The target is a Crinkler effector protein N-terminal domain-containing protein from Glomeraceae.

Target sequence: MSNIAPTGALWCIIRENRSIFKITIGADNDLIDLRNVIKNVKPNYFANVDADELILWRTNVASNILRNKETAIEPYLNEKLEDPADTVGNTFQNVVGNNIRVIVGVPVTDFS

Starting nanobody, numbered sequentially along the chain: EVQLVESGGGLVQAGGSLRLSCAASGFTLSSSSVTWYRQAPGKEREWVAAIAFNGRLFYADSVKGRFTISRDNSKNTVYLQMNSLKPEDTAVYYCNVNGRIAPNIFEKYWGQGTQVTVSS

Here is the predicted structure of the unmutated complex.
Amino acid sequence: MSNIAPTGALWCIIRENRSIFKITIGADNDLIDLRNVIKNVKPNYFANVDADELILWRTNVASNILRNKETAIEPYLNEKLEDPADTVGNTFQNVVGNNIRVIVGVPVTDFS
Amino acid sequence: EVQLVESGGGLVQAGGSLRLSCAASGFTLSSSSVTWYRQAPGKEREWVAAIAFNGRLFYADSVKGRFTISRDNSKNTVYLQMNSLKPEDTAVYYCNVNGRIAPNIFEKYWGQGTQVTVSS
């Protein structure tokens, strides 16, 4: 059985509270697997949100830009990841350094 | 040149069946993921069925049990078998291919779409 090398670290930010965290995931994992890994790294924050309810956007932005909560995040929400058959390797290319690559949100109606 | 051609759409009565095809040229579908999307007038485009490069299958809840996606690598073609069609399935259907075109270069390709109309 051939081994698939991991993609390495993907840096994520939670849209609602700007919490930044790192995950490790393989290049052949699909975006459903990505949602599950994200939920498992932040199980308390996402306790009442199923992994398949997570909203994901692709980005590539220096973390210090989004760490500043006075920076609006909405301009970075332009590449929603909806296709379940996409893979991490097809979606995230040239993953080096610590730029934020994934923005994670929850459905708004869950908290109203 | 990379091309995707959807075919097989048409007018069908509710309860009927259609088989859509997405034929690729200029690259090999066996190393790609293929997703069928549909868009009805005035609505956002939505995915309905997908087949990953490793053969993993995905279906939206609205089509589970009625639609079947499959791939024929010898014809470089992906099919969407649509059974038990409902008027709500009326839409333009698009195939979307996420293909590797060079080492570390991936692109998404869209076809022109094929109309499916389901009359009651």

All structures and binding effects here are computer predictions, not measurements.

Q: Evaluate F53L in the nanobody: better binder, worse binder, or equivalent?

A: A better binder, as predicted. In CDR2, F53 rests against the target's D28, while leucine reaches both D28 and T87. The binder's N98 also gains a hydrogen bond to T87, and its F106 now packs there. A smaller, branched side chain may let the loops settle more closely around this threonine. F53L is carried forward.

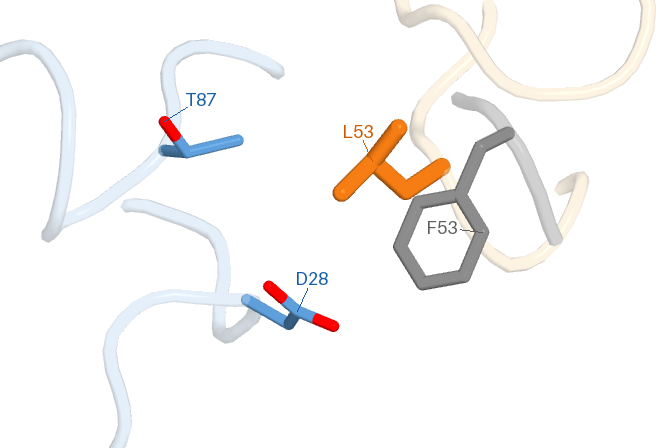
F53L near target D28 and T87, with the old side chain gray, the new one orange and target residues blue. These views use one predicted model apiece and draw its polar contacts as dashes; the description keeps to bonds found in a majority of the models.

Q: How would binding shift if the best design so far took on A50L+N104V?

A: It would probably weaken sharply, and the model finds no convincing placement for the mutant. A50 in CDR2 only grazes target D83 and A85, and N104 in CDR3 lies against target A27. Leucine may overfill a tight space, or valine may disturb the loop, but the effects cannot be separated.

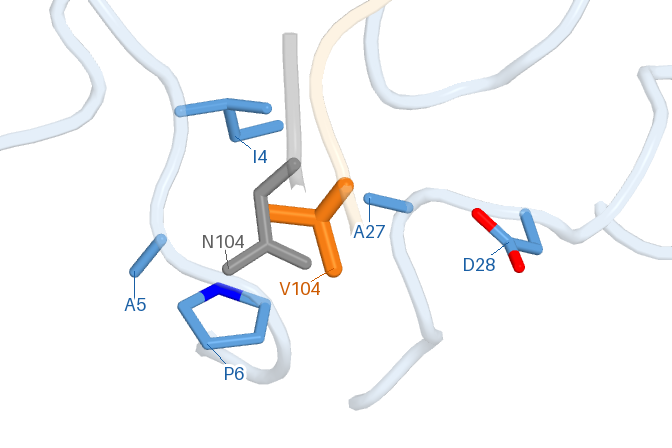
N104V overlaid on the earlier pose, near target A27 and D28.

Q: What's the likely effect of E107H?

A: Likely no real change. Glutamate and histidine at this CDR3 position both merely brush target N90, so the negative charge seems dispensable. E107 stays.

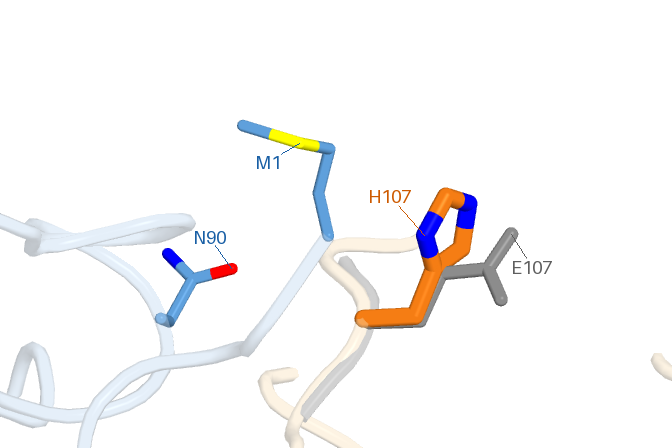
E107H with target M1 and N90.

Q: Is N54P+I105P a better binder, a worse one, or equivalent?

A: It is predicted to be far worse, with no reliable docking. N54 in CDR2 hardly meets target D30, and I105 in CDR3 has no lasting contact. Proline restricts the backbone and removes its hydrogen-bond donor, so either mutation could distort a loop whose other residues do the binding.

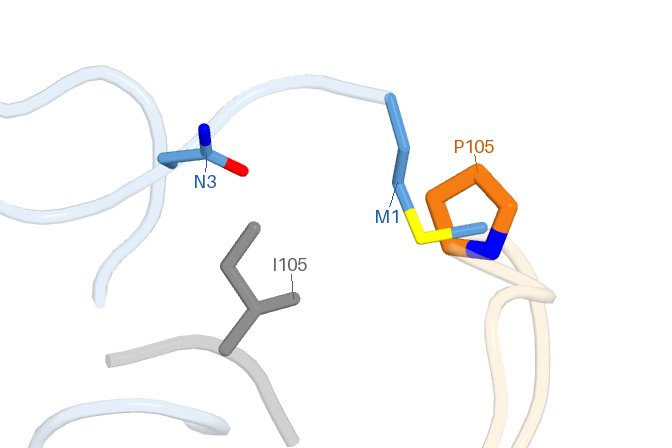
I105P overlaid on the earlier pose, near target M1 and N3.

Q: How would binding shift with L53Y+N54R?

A: It would likely weaken. R54 forms a salt bridge with target D33, but Y53 gives up leucine's contacts with target D28 and T87. The binder's N98 also loses hold of T87 and N90, and its F106 leaves T87. The new charge pair apparently cannot make up for these losses, though neither mutation is tested alone.

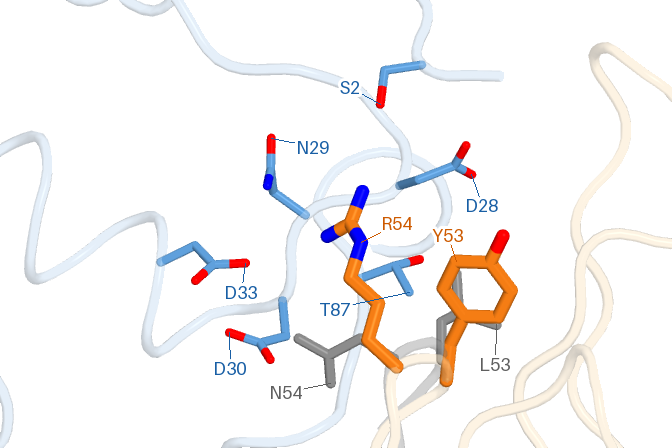
L53Y+N54R among target D28, D30, D33 and T87.

Q: What's the likely effect of R100Y?

A: Likely a large loss in binding, leaving the bound arrangement uncertain. R100 in CDR3 forms a salt bridge with target D28, which neutral tyrosine cannot reproduce. That charge pair is probably an anchor on this acidic loop.

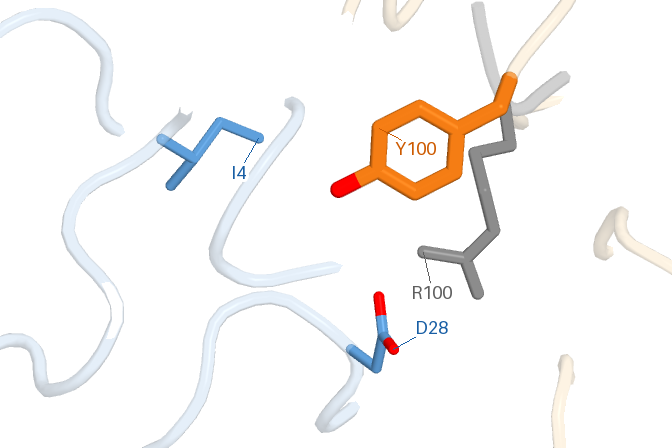
R100Y with target I4 and D28.

Q: Evaluate S31G+L53F: better, worse, or equivalent?

A: Far worse in the prediction, with no dependable pose. L53F trades the leucine lying on target D28 and T87 for the original phenylalanine. Since the starting design does dock with F53, suspicion also falls on S31G. S31 makes no consistent target contact, but glycine may leave CDR1 too flexible.

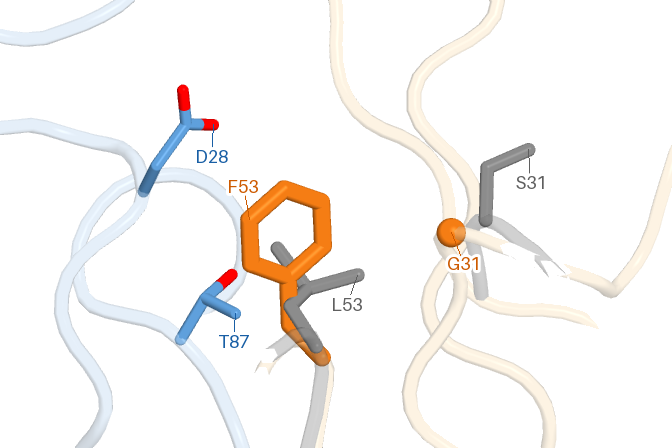
S31G+L53F with target D28 and T87.

Q: How would binding respond to T35N+K108F?

A: It would likely weaken greatly, and the model cannot settle on a complex. T35 in CDR1 hydrogen-bonds to target D83, while K108 in CDR3 forms a salt bridge with target D86 and rests on N90. Asparagine changes the reach of the hydrogen-bond donor, and phenylalanine removes the charge. Either could be costly against these aspartates.

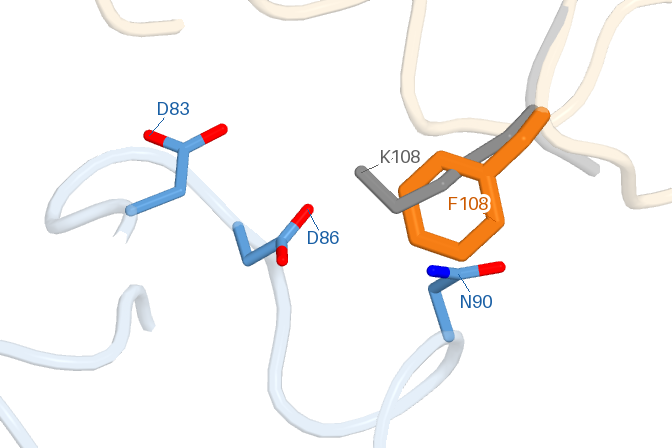
K108F overlaid on the earlier pose, near target D83, D86 and N90.

Q: What's the likely effect of T35Y+N98K?

A: Likely a severe loss, with no credible binding arrangement. T35 hydrogen-bonds to target D83, and N98 in CDR3 hydrogen-bonds to target T87 while touching N90. Both replacements are much longer and may not fit where compact polar residues sit, even though lysine's charge suits an acidic surface.

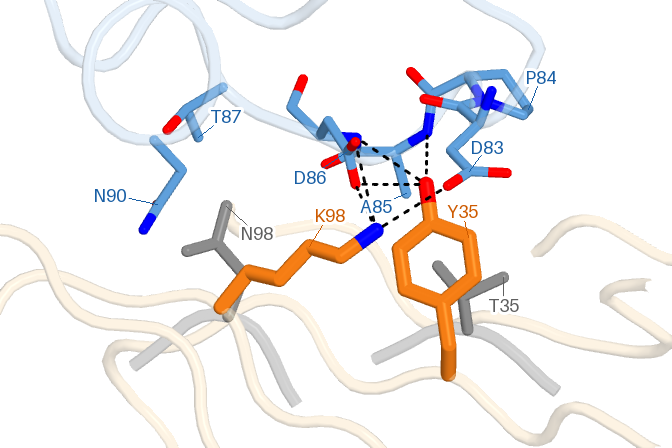
T35Y+N98K beside target D83, D86, T87 and N90.

Q: Does F106I make a better binder, a worse one, or an equivalent?

A: A worse one, by prediction. The ring of F106 in CDR3 spreads across target D28, T87, G89 and N90, whereas isoleucine only skims D28, T87 and N90. The binder's N98 also loses its contacts with T87 and N90. This patch seems to need a broad, flat side chain, and hydrophobicity alone is not enough.

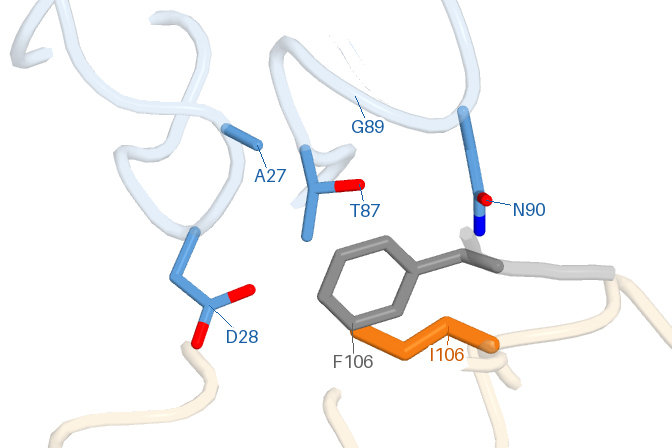
F106I with target D28, T87, G89 and N90.

Q: How would binding shift if the binder took on I105V?

A: It would probably not shift. Neither residue stays in touch with the target, and valine keeps isoleucine's branched, nonpolar character. I105 is retained.

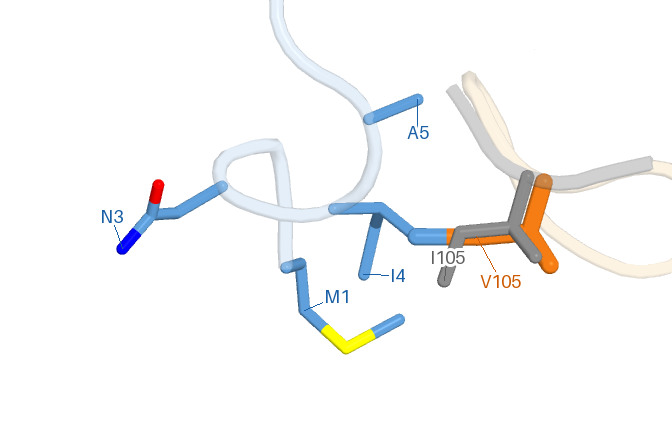
I105V near target M1, N3, I4 and A5.

Q: What's the likely effect of I105D?

A: Likely a loss in binding. Aspartate has no stable target contact either, but its neighbors rearrange. The backbones of binder G99 and F106 gain hydrogen bonds to target N90, and F106 meets target A5. Meanwhile, binder N98 loses T87 and N90, and F106 slips off T87. The added charge may shift CDR3 into a less favorable position.

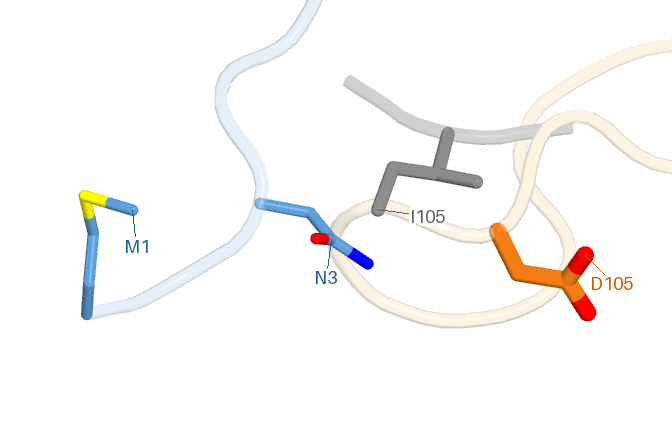
I105D near target M1 and N3.

Q: Evaluate F58Y: better binder, worse binder, or equivalent?

A: Better, according to the model. F58 in CDR2 packs against target I32, P84 and A85. Tyrosine keeps all of this, and also touches and hydrogen-bonds to target D30. The gain probably comes from a hydroxyl that reaches the acidic rim while the ring stays on the nonpolar patch. F58Y joins F53L in the best design so far.

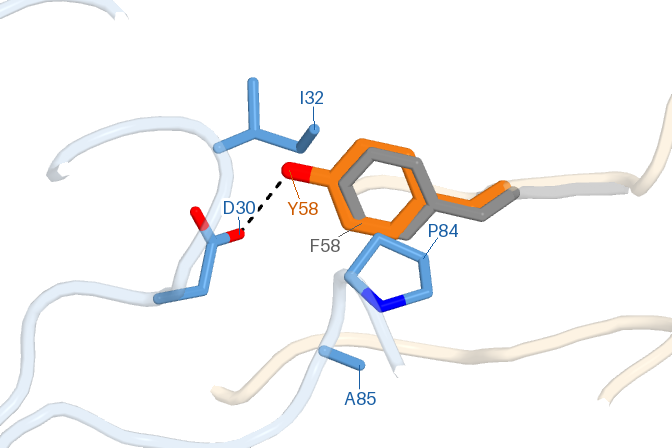
F58Y with target D30, I32, P84 and A85.

Q: How would binding shift with E107M+K108H?

A: It would likely weaken. H108 hydrogen-bonds to target D86 and N90, but lysine's salt bridge to D86 is gone, and M107 loses glutamate's faint contact with N90. Binder N104 also leaves target A27, and binder F106 leaves T87. Mostly neutral histidine may be a poorer partner for aspartate, although the methionine could contribute too.

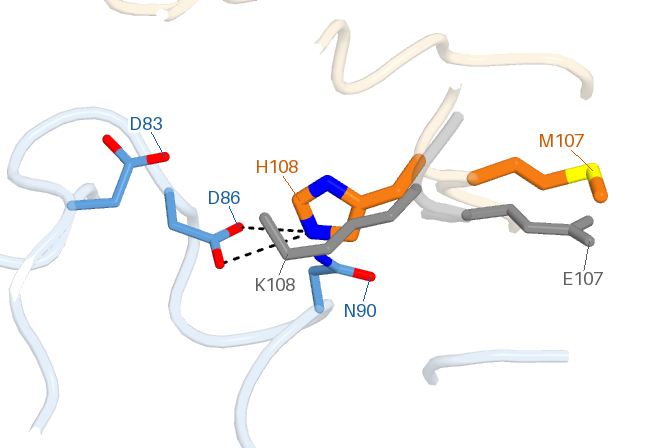
E107M+K108H with target D83, D86 and N90.

Q: What's the likely effect of S33A+N104G?

A: Likely a gain in binding. In CDR1, A33 still packs against target A85 but lacks serine's hydrogen bond to its backbone. In CDR3, N104's packing on target A27 gives way to glycine's light touch on A27 and G89. These contacts do not explain the gain. Smaller residues may ease the fit, but neither can be credited alone. Both are carried forward.

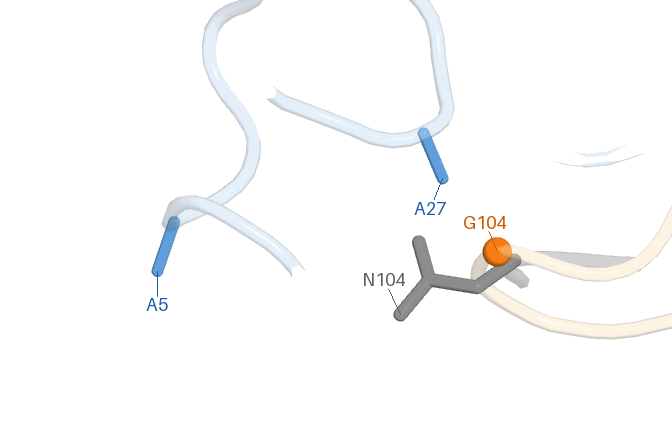
N104G near target A5 and A27.

Q: Evaluate E107D: better, worse, or equivalent?

A: Predicted to be worse. The shorter acid grazes target N90 just as glutamate does, so the contacts offer no explanation. E107 stays.

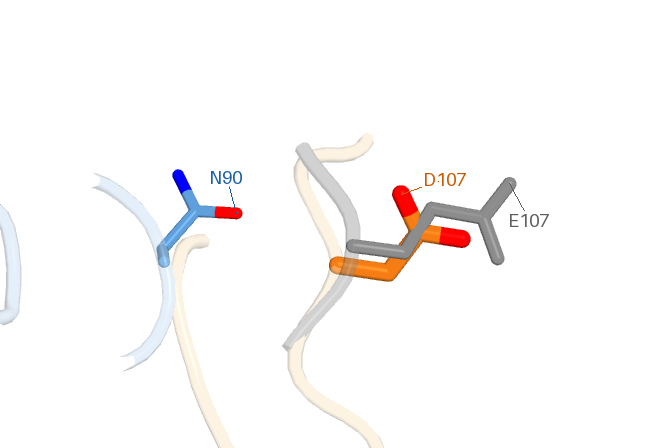
E107D beside target N90.

Q: How would binding shift if the binder took on N54K+R100K?

A: It would probably stay about the same. K100 preserves the salt bridge with target D28, and K54 only brushes target D28 and N29, where N54 has no regular contact. Set beside R100Y, this suggests that positive charge is what matters at position 100. Neither mutation is kept.

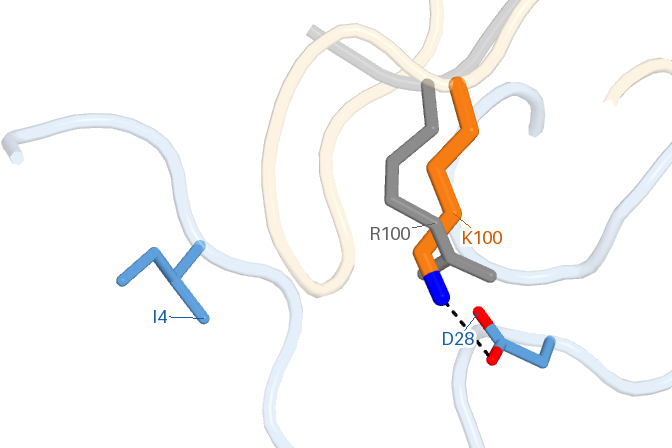
R100K with target I4 and D28.

Q: What's the likely effect of I105V, now that F58Y, S33A and N104G are present?

A: Likely no real change. Both side chains still lack a persistent contact with the target, so the small trim seems immaterial. I105 stays.

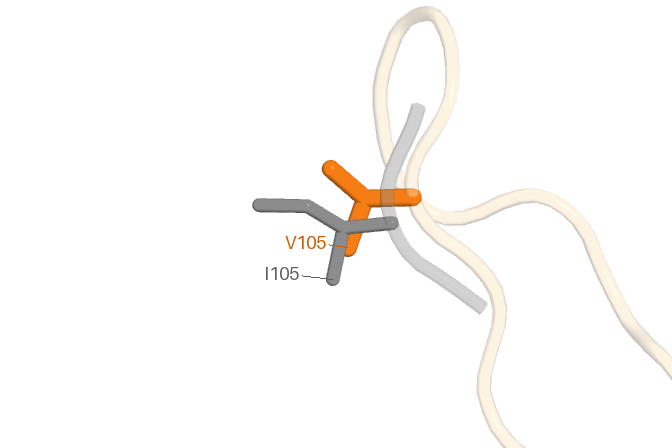
I105V, with no target residue close enough to be drawn.

The best design overall carries S33A+F53L+F58Y+N104G. It is predicted to bind far better than the starting nanobody, with moderate confidence in the modelled interface.

Final sequence: EVQLVESGGGLVQAGGSLRLSCAASGFTLSSSAVTWYRQAPGKEREWVAAIALNGRLYYADSVKGRFTISRDNSKNTVYLQMNSLKPEDTAVYYCNVNGRIAPGIFEKYWGQGTQVTVSS

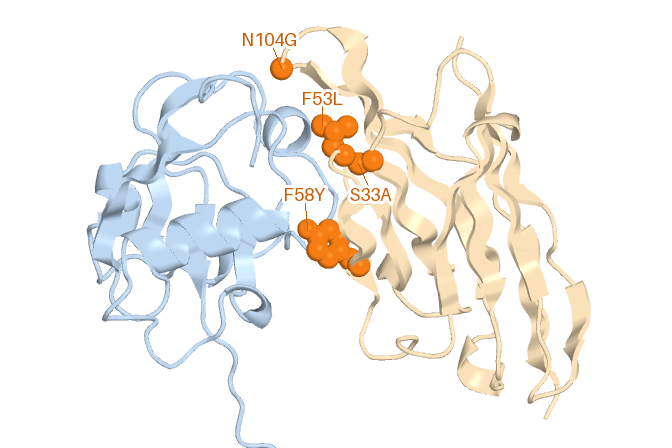
The final complex, with the target pale blue, the binder pale orange and the side chains that differ from the start as orange spheres.

The predictions favor a binder that meets this target's aspartates with positive charges and hydrogen-bond donors. Binder R56 pairs with target D30 and D33, K108 with D86, and arginine or lysine at position 100 with D28. Binder T35 and the framework's Y37 hydrogen-bond to target D83, while compact N98 bonds to D86 and T87.

For packing, they favor leucine at binder position 53 against target D28, and a broad phenylalanine at 106 across D28, T87, G89 and N90. Tyrosine at 58 covers target I32, P84 and A85 while bonding to D30, and the framework's W47 lies along target E82 to P84. Alanine at binder position 33 and glycine at 104 are favored as a pair.

The predictions argue against removing the positive charge at binder position 100, an aromatic ring at 53, isoleucine at 106, and aspartate at 105 or 107. Judging from combined mutants, they also counsel caution with losing the charge at 108, glycine at 31, proline at 54 or 105, and larger residues at 35, 50 or 98. Above all, they favor keeping binder N98 and F106 seated on target T87 and N90, since new polar contacts do not rescue the mutants that loosen this hold.